User: How can a small helical binder grip a site made largely of loops, where glycines, alanines and valines offer little more than exposed backbone and small nonpolar patches? The target is a glyoxalase-like domain-containing protein from the Terrabacteria group.

Target sequence: MCGAVAVSRRVFVSLDCAEGSEGLLARFWAAMLGGEVGFTGSTGAVGVRAEGLWIVAFPVPGYVASTWPHAGVPKQIHLDLAVVDLEAAVAEAVRLGAVAAAVQPDPGRWRVLFDPVGHPFCLTTAAPSE

Starting minibinder, 92 residues: SLKELNILLKINEKRANALEKHLNKETKDPKALKKGKKLIKKVNKKIEKLRKSKASEEVLLKANTKIAQFDEKVITKVYELIEEAKERAAAQ

Folding the sequences together gives this model.
């Protein structure tokens, strides 16, 4: 394929996790995104089907959580989630098992939280137009 | 499940251990090391207390989230201690 044709229109985002935590991580993201746990892979990974993408909880040996925003273990790719009510979304994410970050660079526009295995992600009301 | 909880506790423990290695690597300042290690020890004490608890899975999962929240504050403070130690060294 050449020219303007997309290489793919299906996106799977893999999140590393500690071996044995993949089910818990998958259930967290299914609840966060209104999706469903949709498969168990041959490698032990657990997939979450959500609108527009899949999240894959991918177990890795020796997993160590990010120390963001500080040096040490850098964050991997992170997710930005558009929400309508920032405070309500933060409260619900924490109820589901997220941890609000102690350092918030711009708390009026977005909130940084960590998922149960320590990946930072953001909730924001400032979604891009178009 | 309790198996998943034990995995989460291990994640928190590994984060605390990694923070201590980082502290030791970044500074020789005795005040920063003493204060930083004391804070990290508090995280590990909370983890051990939770390991020994006989509460329900739901209560234990909520308590683990609170340990993770406390650990976030400890990480921030330890990095501040490292920067303060570097500033003291540069001022001499």
């Amino acid at each position: 394929m050449c020219g303007a044709v997309a290489v793919s229109r299906r996106v799977f985002v893999s999140l590393d996790c500690a071996e044995g935590s993949e089910g818990l991580l998958a259930r967290f993201w299914a609840a966060m995104l209104g999706g469903e746990v949709g498969f168990t892979g041959s490698t032990g990974a657990v997939g979450v089907r959500a609108e527009g993408l899949w999240i894959v909880a991918f177990p890795v040996p020796g997993y160590v959580a990010s120390t963001w925003p500080h040096a040490g273990v850098p964050k991997q790719i992170h997710l930005d989630l558009a929400v309508v009510d920032l405070e309500a979304a933060v409260a619900e994410a924490v109820r589901l098992g997220a941890v609000a970050a102690a350092v918030q660079p711009d708390p009026g526009r977005w909130r940084v939280l960590f998922d149960p295995v320590g990946h930072p992600f953001c909730l924001t009301t400032a979604a891009p137009s178009e | 499940s309790l198996k998943e909880l034990n995995i989460l506790l291990k994640i928190n423990e590994k984060r605390a251990n990694a923070l201590e290695k980082h502290l030791n690597k970044e500074t020789k300042d005795p005040k920063a090391l003493k204060k930083g290690k004391k804070l990290i020890k508090k995280v590990n004490k909370k983890i051990e207390k939770l390991r020994k608890s006989k509460a329900s899975e739901e209560v234990l999962l909520k308590a683990n989230t609170k340990i993770a929240q406390f650990d976030e504050k400890v990480i921030t403070k330890v990095y501040e201690l490292i920067e303060e130690a570097k500033e003291r060294a540069a001022a001499q």

Expert: Such a surface generally calls for close nonpolar fit and well-placed hydrogen bonds. The starting design approaches it with helices 1 and 3. All the structures and changes in binding discussed here come from computation, not measurement. Each trial edits the best design so far, called the parent, and is compared with it.

User: The first trial is I7V. What does it do?

Expert: Binder I7, on helix 1, rests against target G20. Valine is predicted to be tolerated, with no clear gain, so the parent stays. V7 touches target G20 and S21, while binder T76 loses contact with target V103. The extra carbon of isoleucine seems dispensable here.

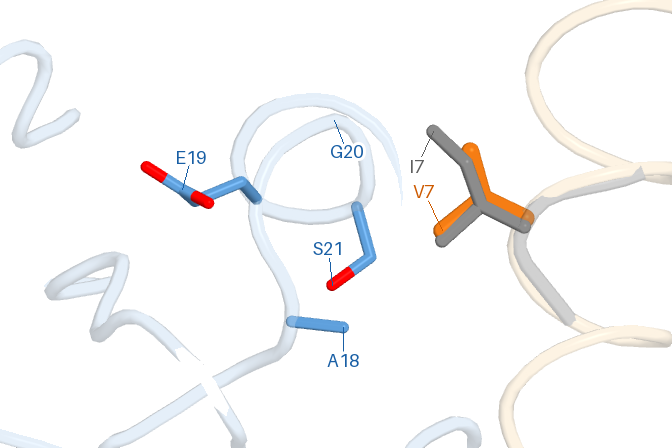
I7V near target A18, E19, G20 and S21, with the old side chain in gray, the new one in orange and target residues in blue. In every panel, a dashed line is a polar contact in that particular model; some don't hold up in repeat predictions, and the text doesn't count them.

User: What about I7L?

Expert: This replaces the same isoleucine over target G20. The modelled interface deteriorates, and I7 is kept. The variant has no reliable placement on the target, so its contacts cannot be read. Isoleucine and valine both branch at the beta carbon, whereas leucine branches farther out, which suggests that shape matters at this position.

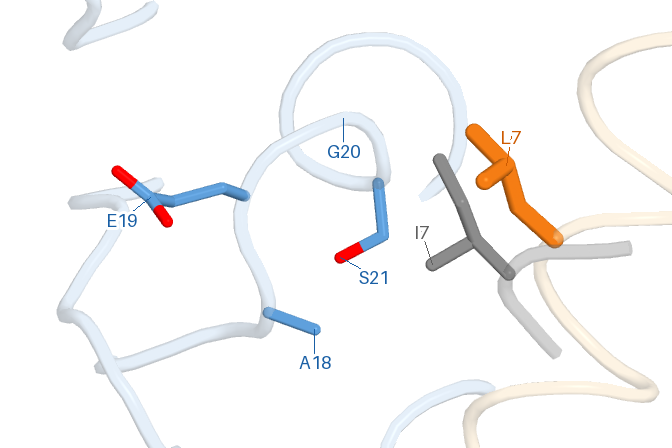
I7L beside target A18, E19, G20 and S21.

User: How does A18Y fare?

Expert: Binder A18, farther along helix 1, makes no consistent contact with the target. With tyrosine the modelled interface improves, and this variant becomes the parent. Y18 lies against target T67, G72 and V73. Binder R15 also gains contact with target T67 and a hydrogen bond to the backbone of target S66, and binder T76 gains a hydrogen bond to target H70. The ring probably spans a gap to the loop that a methyl group cannot cross.

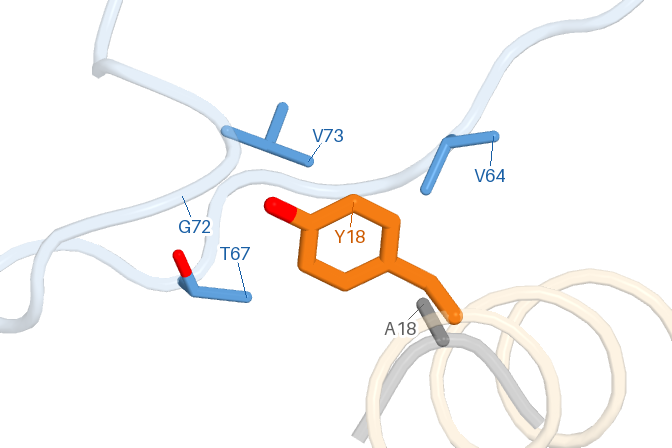
A18Y with target V64, T67, G72 and V73.

User: And Y79S?

Expert: On helix 3, binder Y79 touches target H70 and A71 and hydrogen-bonds to the A71 backbone. The edit is predicted to be advantageous and is carried forward. S79 touches target H70 and hydrogen-bonds to it, while binder H22 now meets target A71. A small polar side chain may let this loop settle more comfortably against both helices.

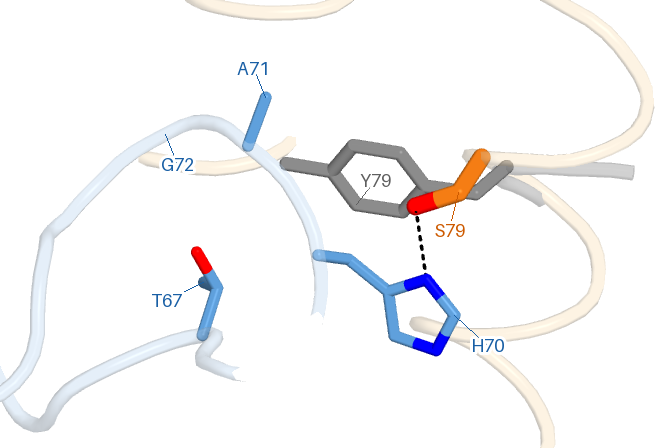
Y79S alongside target T67, H70, A71 and G72.

User: What happens with E4S?

Expert: Binder E4, near the start of helix 1, leans on target L24 and forms a salt bridge with target R27. The modelled interface deteriorates sharply, so E4 stays. No dependable bound arrangement emerges for the variant. Serine has neither the charge to pair with arginine nor the length of glutamate, so the edit likely removes an anchor for this end of the helix.

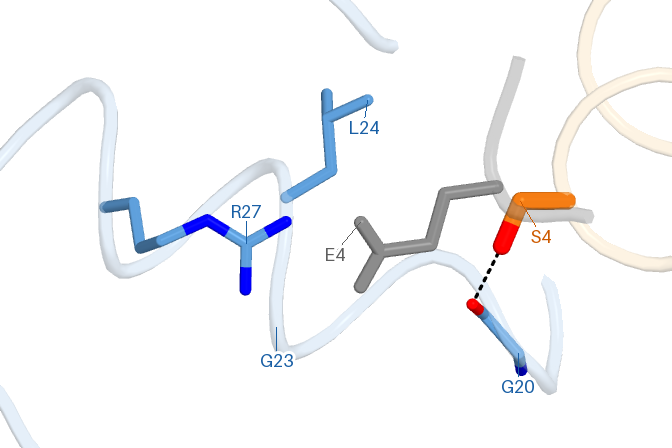
E4S near target G20, G23, L24 and R27.

User: What does I11N do?

Expert: Binder I11, on helix 1, sits against target A18, Y63 and V117. Asparagine is predicted to be damaging, and the parent is unchanged. N11 still reaches target A18 and Y63 but loses V117. An amide is probably a poor match for this nonpolar patch, where it would give up water with little in return.

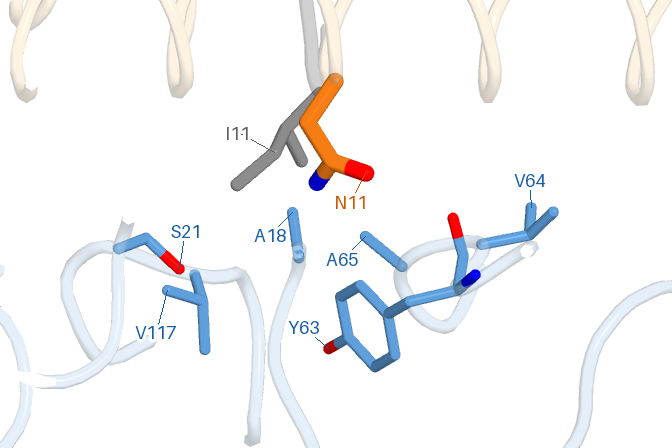
I11N among target A18, S21, Y63, V64, A65 and V117.

User: How about I75F?

Expert: Binder I75, on helix 3, contacts target T67 and H70. With phenylalanine the modelled interface deteriorates, and the edit is dropped. F75 keeps both partners, and binder E72 gains target A101. However, binder R15 loses target T67, binder Y18 loses target V64, and binder H22 loses target A71. The larger ring may nudge the loop away from helix 1.

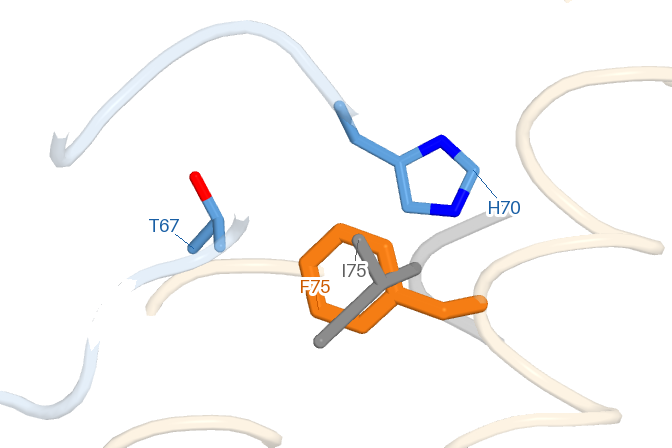
I75F next to target T67 and H70.

User: And I75T, at the same position?

Expert: The parent again has isoleucine against target T67 and H70. This edit is also predicted to be damaging, so I75 remains. T75 touches only target H70, and although binder E72 gains target A101, binder A68 loses target V99. Threonine keeps the beta branch but is smaller and more polar, so branching alone appears insufficient to reproduce the fit of isoleucine.

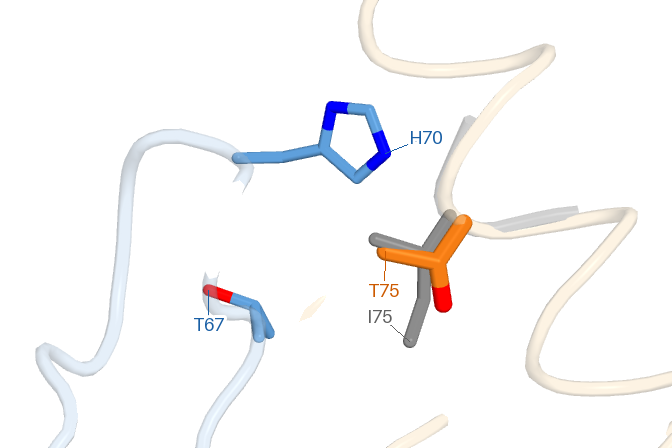
I75T with target T67 and H70.

User: What comes of T65Y?

Expert: Binder T65, on helix 3, only grazes target V99. The modelled interface improves, and Y65 joins the parent. The tyrosine lies against target V94 and V99, while binder E72 gains contact with target A101 and a hydrogen bond to the backbone of target A102. The broad ring likely covers a valine patch that threonine leaves mostly exposed.

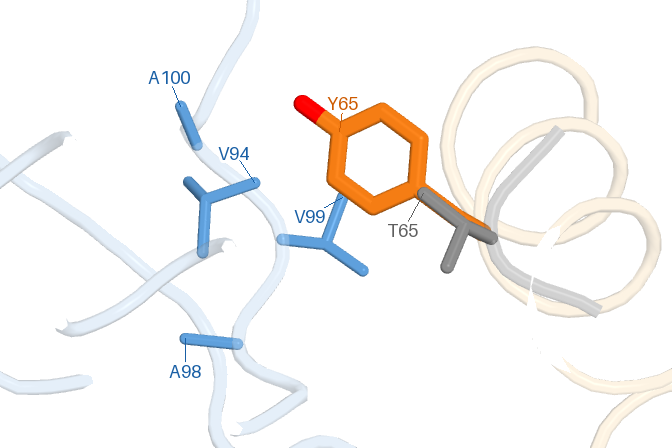
T65Y beside target V94, A98, V99 and A100.

User: What about Q69W, one turn along?

Expert: Binder Q69 makes light contact with target V99 and A100. Tryptophan is predicted to be severely damaging and is not kept. W69 does rest on target V99, but binder E72 loses its contact with target A101 and its bond to the target A102 backbone, and binder I11 loses target Y63. The bulky indole may act as a wedge, making a local contact while disturbing the wider fit.

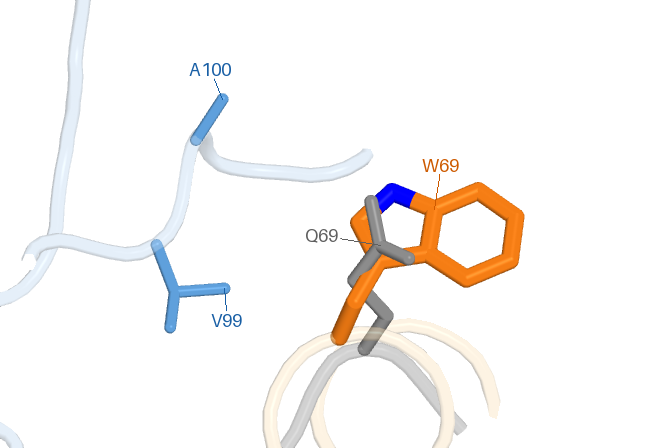
Q69W near target V99 and A100.

User: How does R15K turn out?

Expert: Binder R15, on helix 1, runs along target A65 and T67 and hydrogen-bonds to the backbone of target S66. The modelled interface deteriorates greatly, so arginine stays. K15 retains all of these interactions, and binder S79 gains a hydrogen bond to target H70, so the contacts do not explain the result. The flat guanidinium group of arginine may supply something that positive charge alone does not.

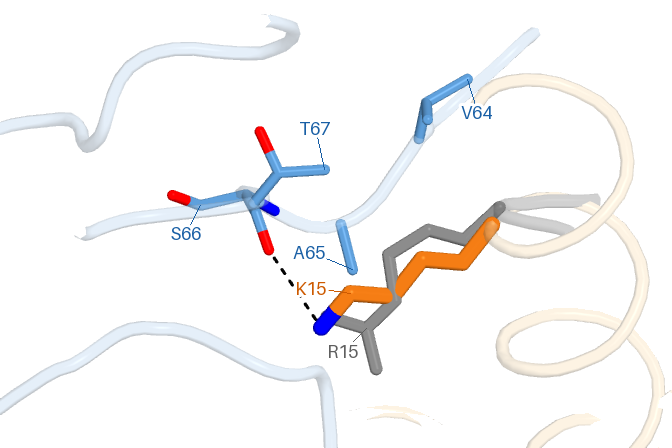
R15K alongside target V64, A65, S66 and T67.

User: What is the effect of Y18A?

Expert: In the current parent, binder Y18 touches target V64, G72 and V73 and hydrogen-bonds to the G72 backbone. Returning to alanine is predicted to be highly damaging, and Y18 is retained. The alanine merely brushes target V64 and V73. Binder S79 gains a hydrogen bond to target H70, but binder E72 loses its hold on target A101 and A102. This suggests that the tyrosine helps seat helix 3 as well as its own helix.

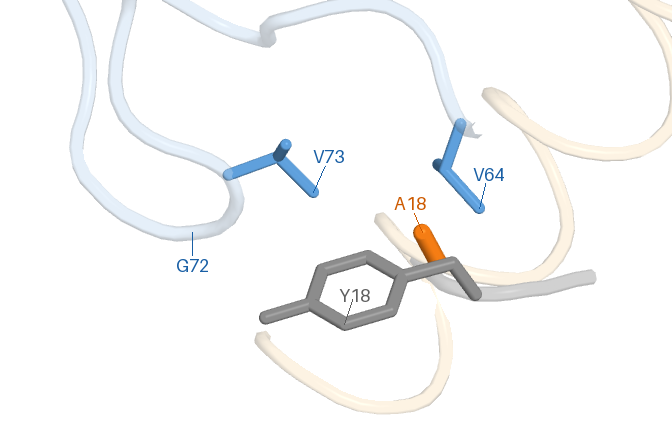
Y18A with target V64, G72 and V73.

User: And R15V?

Expert: This replaces the binder arginine that contacts target A65 and T67 and bonds to the target S66 backbone. Here the modelled interface deteriorates steeply, leaving the parent as it is. The variant cannot be placed on the target with any certainty. Valine is short and its side chain cannot donate a hydrogen bond. Together with the lysine result, this points to a need for both the reach and the head group of arginine.

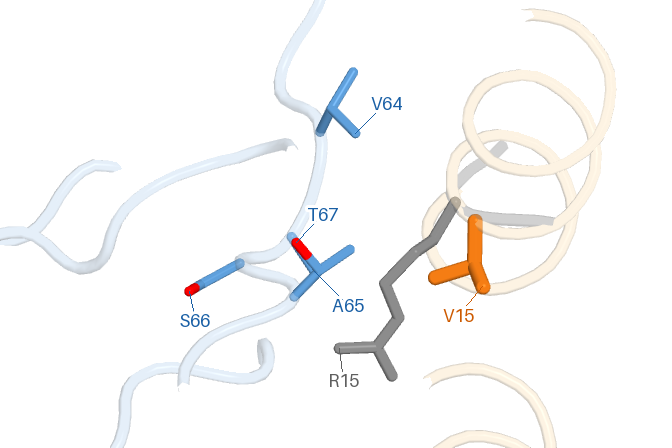
R15V, superimposed on the parent's pose, with target V64, A65, S66 and T67.

User: What does T76D change?

Expert: Binder T76, on helix 3, both nestles against target H70 and hydrogen-bonds to it. Aspartate is predicted to be strongly damaging, so threonine stays. D76 keeps the hydrogen bond but not the packing. Binder S79 gains a bond to target H70, while binder E72 lets go of target A101 and A102. Losing the methyl group and partly burying a charge could each contribute.

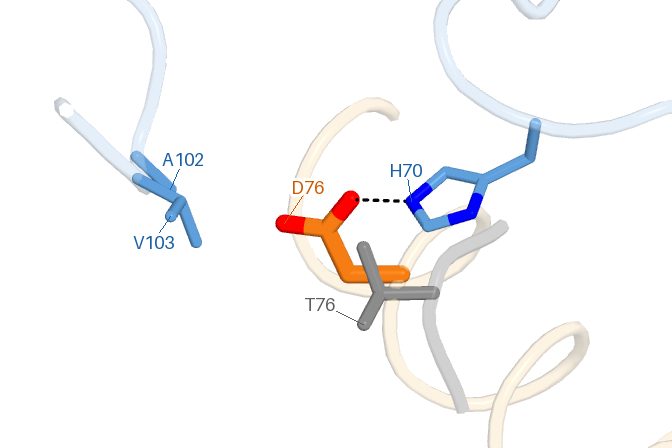
T76D near target H70, A102 and V103.

User: How does I75Y compare with the parent?

Expert: Binder I75 still lies against target T67 and H70. The modelled interface deteriorates, and the edit is set aside. Y75 keeps both contacts and adds a hydrogen bond to the backbone of target A71, so the contacts alone do not account for the decline. With phenylalanine and threonine also disfavored, the position seems to prefer a medium-sized aliphatic side chain.

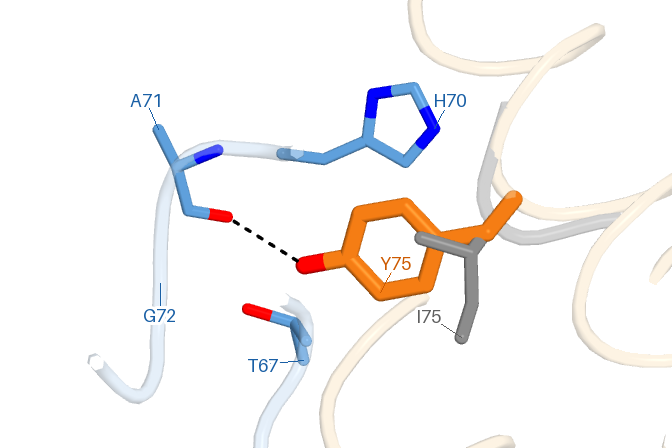
I75Y beside target T67, H70, A71 and G72.

User: What happens with N12R?

Expert: Binder N12, on helix 1, has no lasting contact with the target. Arginine is predicted to be advantageous, and the variant becomes the parent. R12 only skims target V99, while binder I11 loses target Y63 and binder E72 loses target A101 and the bond to the target A102 backbone. These contacts do not explain the gain. One possibility is that arginine supports the helix better than asparagine does.

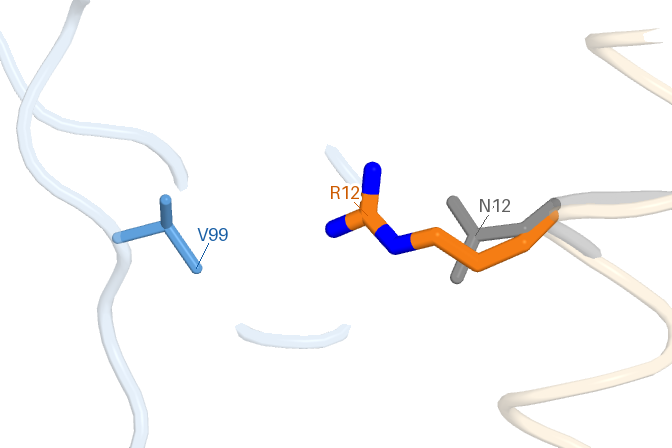
N12R next to target V99.

User: And E72S?

Expert: Binder E72, on helix 3, now rests against target F114. With serine the modelled interface deteriorates, so E72 is kept. S72 makes only glancing contact with target A102 and F114. Glutamate forms no salt bridge with the target here, so its value probably lies in its reach.

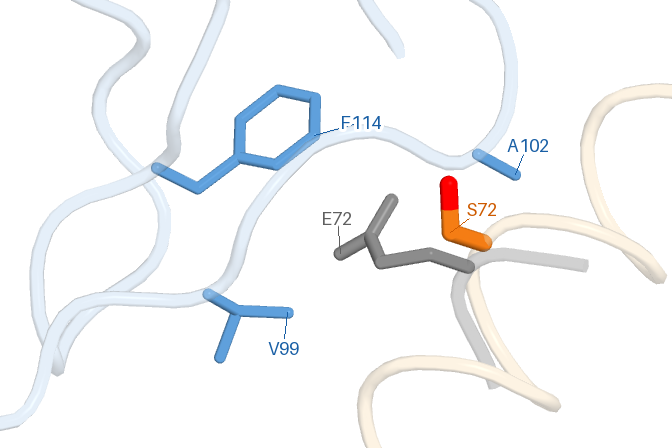
E72S with target V99, A102 and F114.

User: Which design is best overall?

Expert: It is the one carrying N12R+A18Y+T65Y+Y79S. Its interface is modelled with confidence, and its predicted binding is far better than that of the starting design.

Final sequence: SLKELNILLKIREKRANYLEKHLNKETKDPKALKKGKKLIKKVNKKIEKLRKSKASEEVLLKANYKIAQFDEKVITKVSELIEEAKERAAAQ

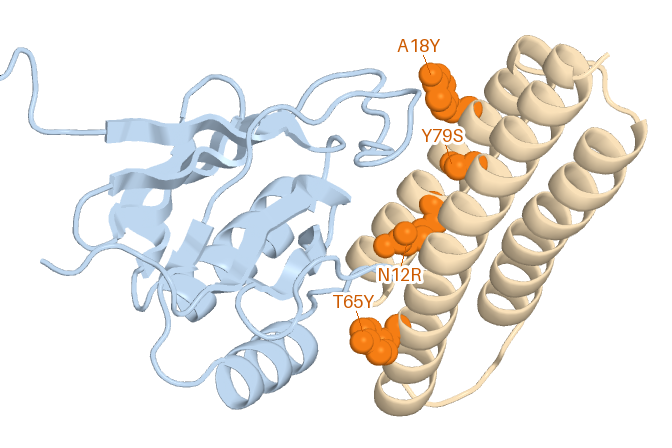
The whole final complex, with the target in pale blue, the binder in pale orange and the side chains that differ from the start as orange spheres.

User: So what does this target want from a binder?

Expert: On binder helix 1, the predictions favor glutamate at 4 to pair with target R27, a beta-branched nonpolar residue at 7 over target G20, and a hydrophobic residue at 11 against target A18 and V117. Arginine at 15 and tyrosine at 18 hold the loop around target S66 and G72, each combining packing with a hydrogen bond to the backbone. Arginine is also favored at binder position 12, though the reason is uncertain.

On binder helix 3, they favor tyrosine at 65 over target V94 and V99, and a side chain with the reach of glutamate at 72 against target F114. Around target H70 they prefer compact, uncharged binder residues: isoleucine at 75, threonine at 76 and serine at 79.

The binder edits they disfavor are large rings at 69 or 75, polar replacements at 11 or 75, aspartate at 76, and short side chains at 4, 15, 18 or 72. Even swaps that look conservative, such as leucine at 7 or lysine at 15, are expected to weaken binding.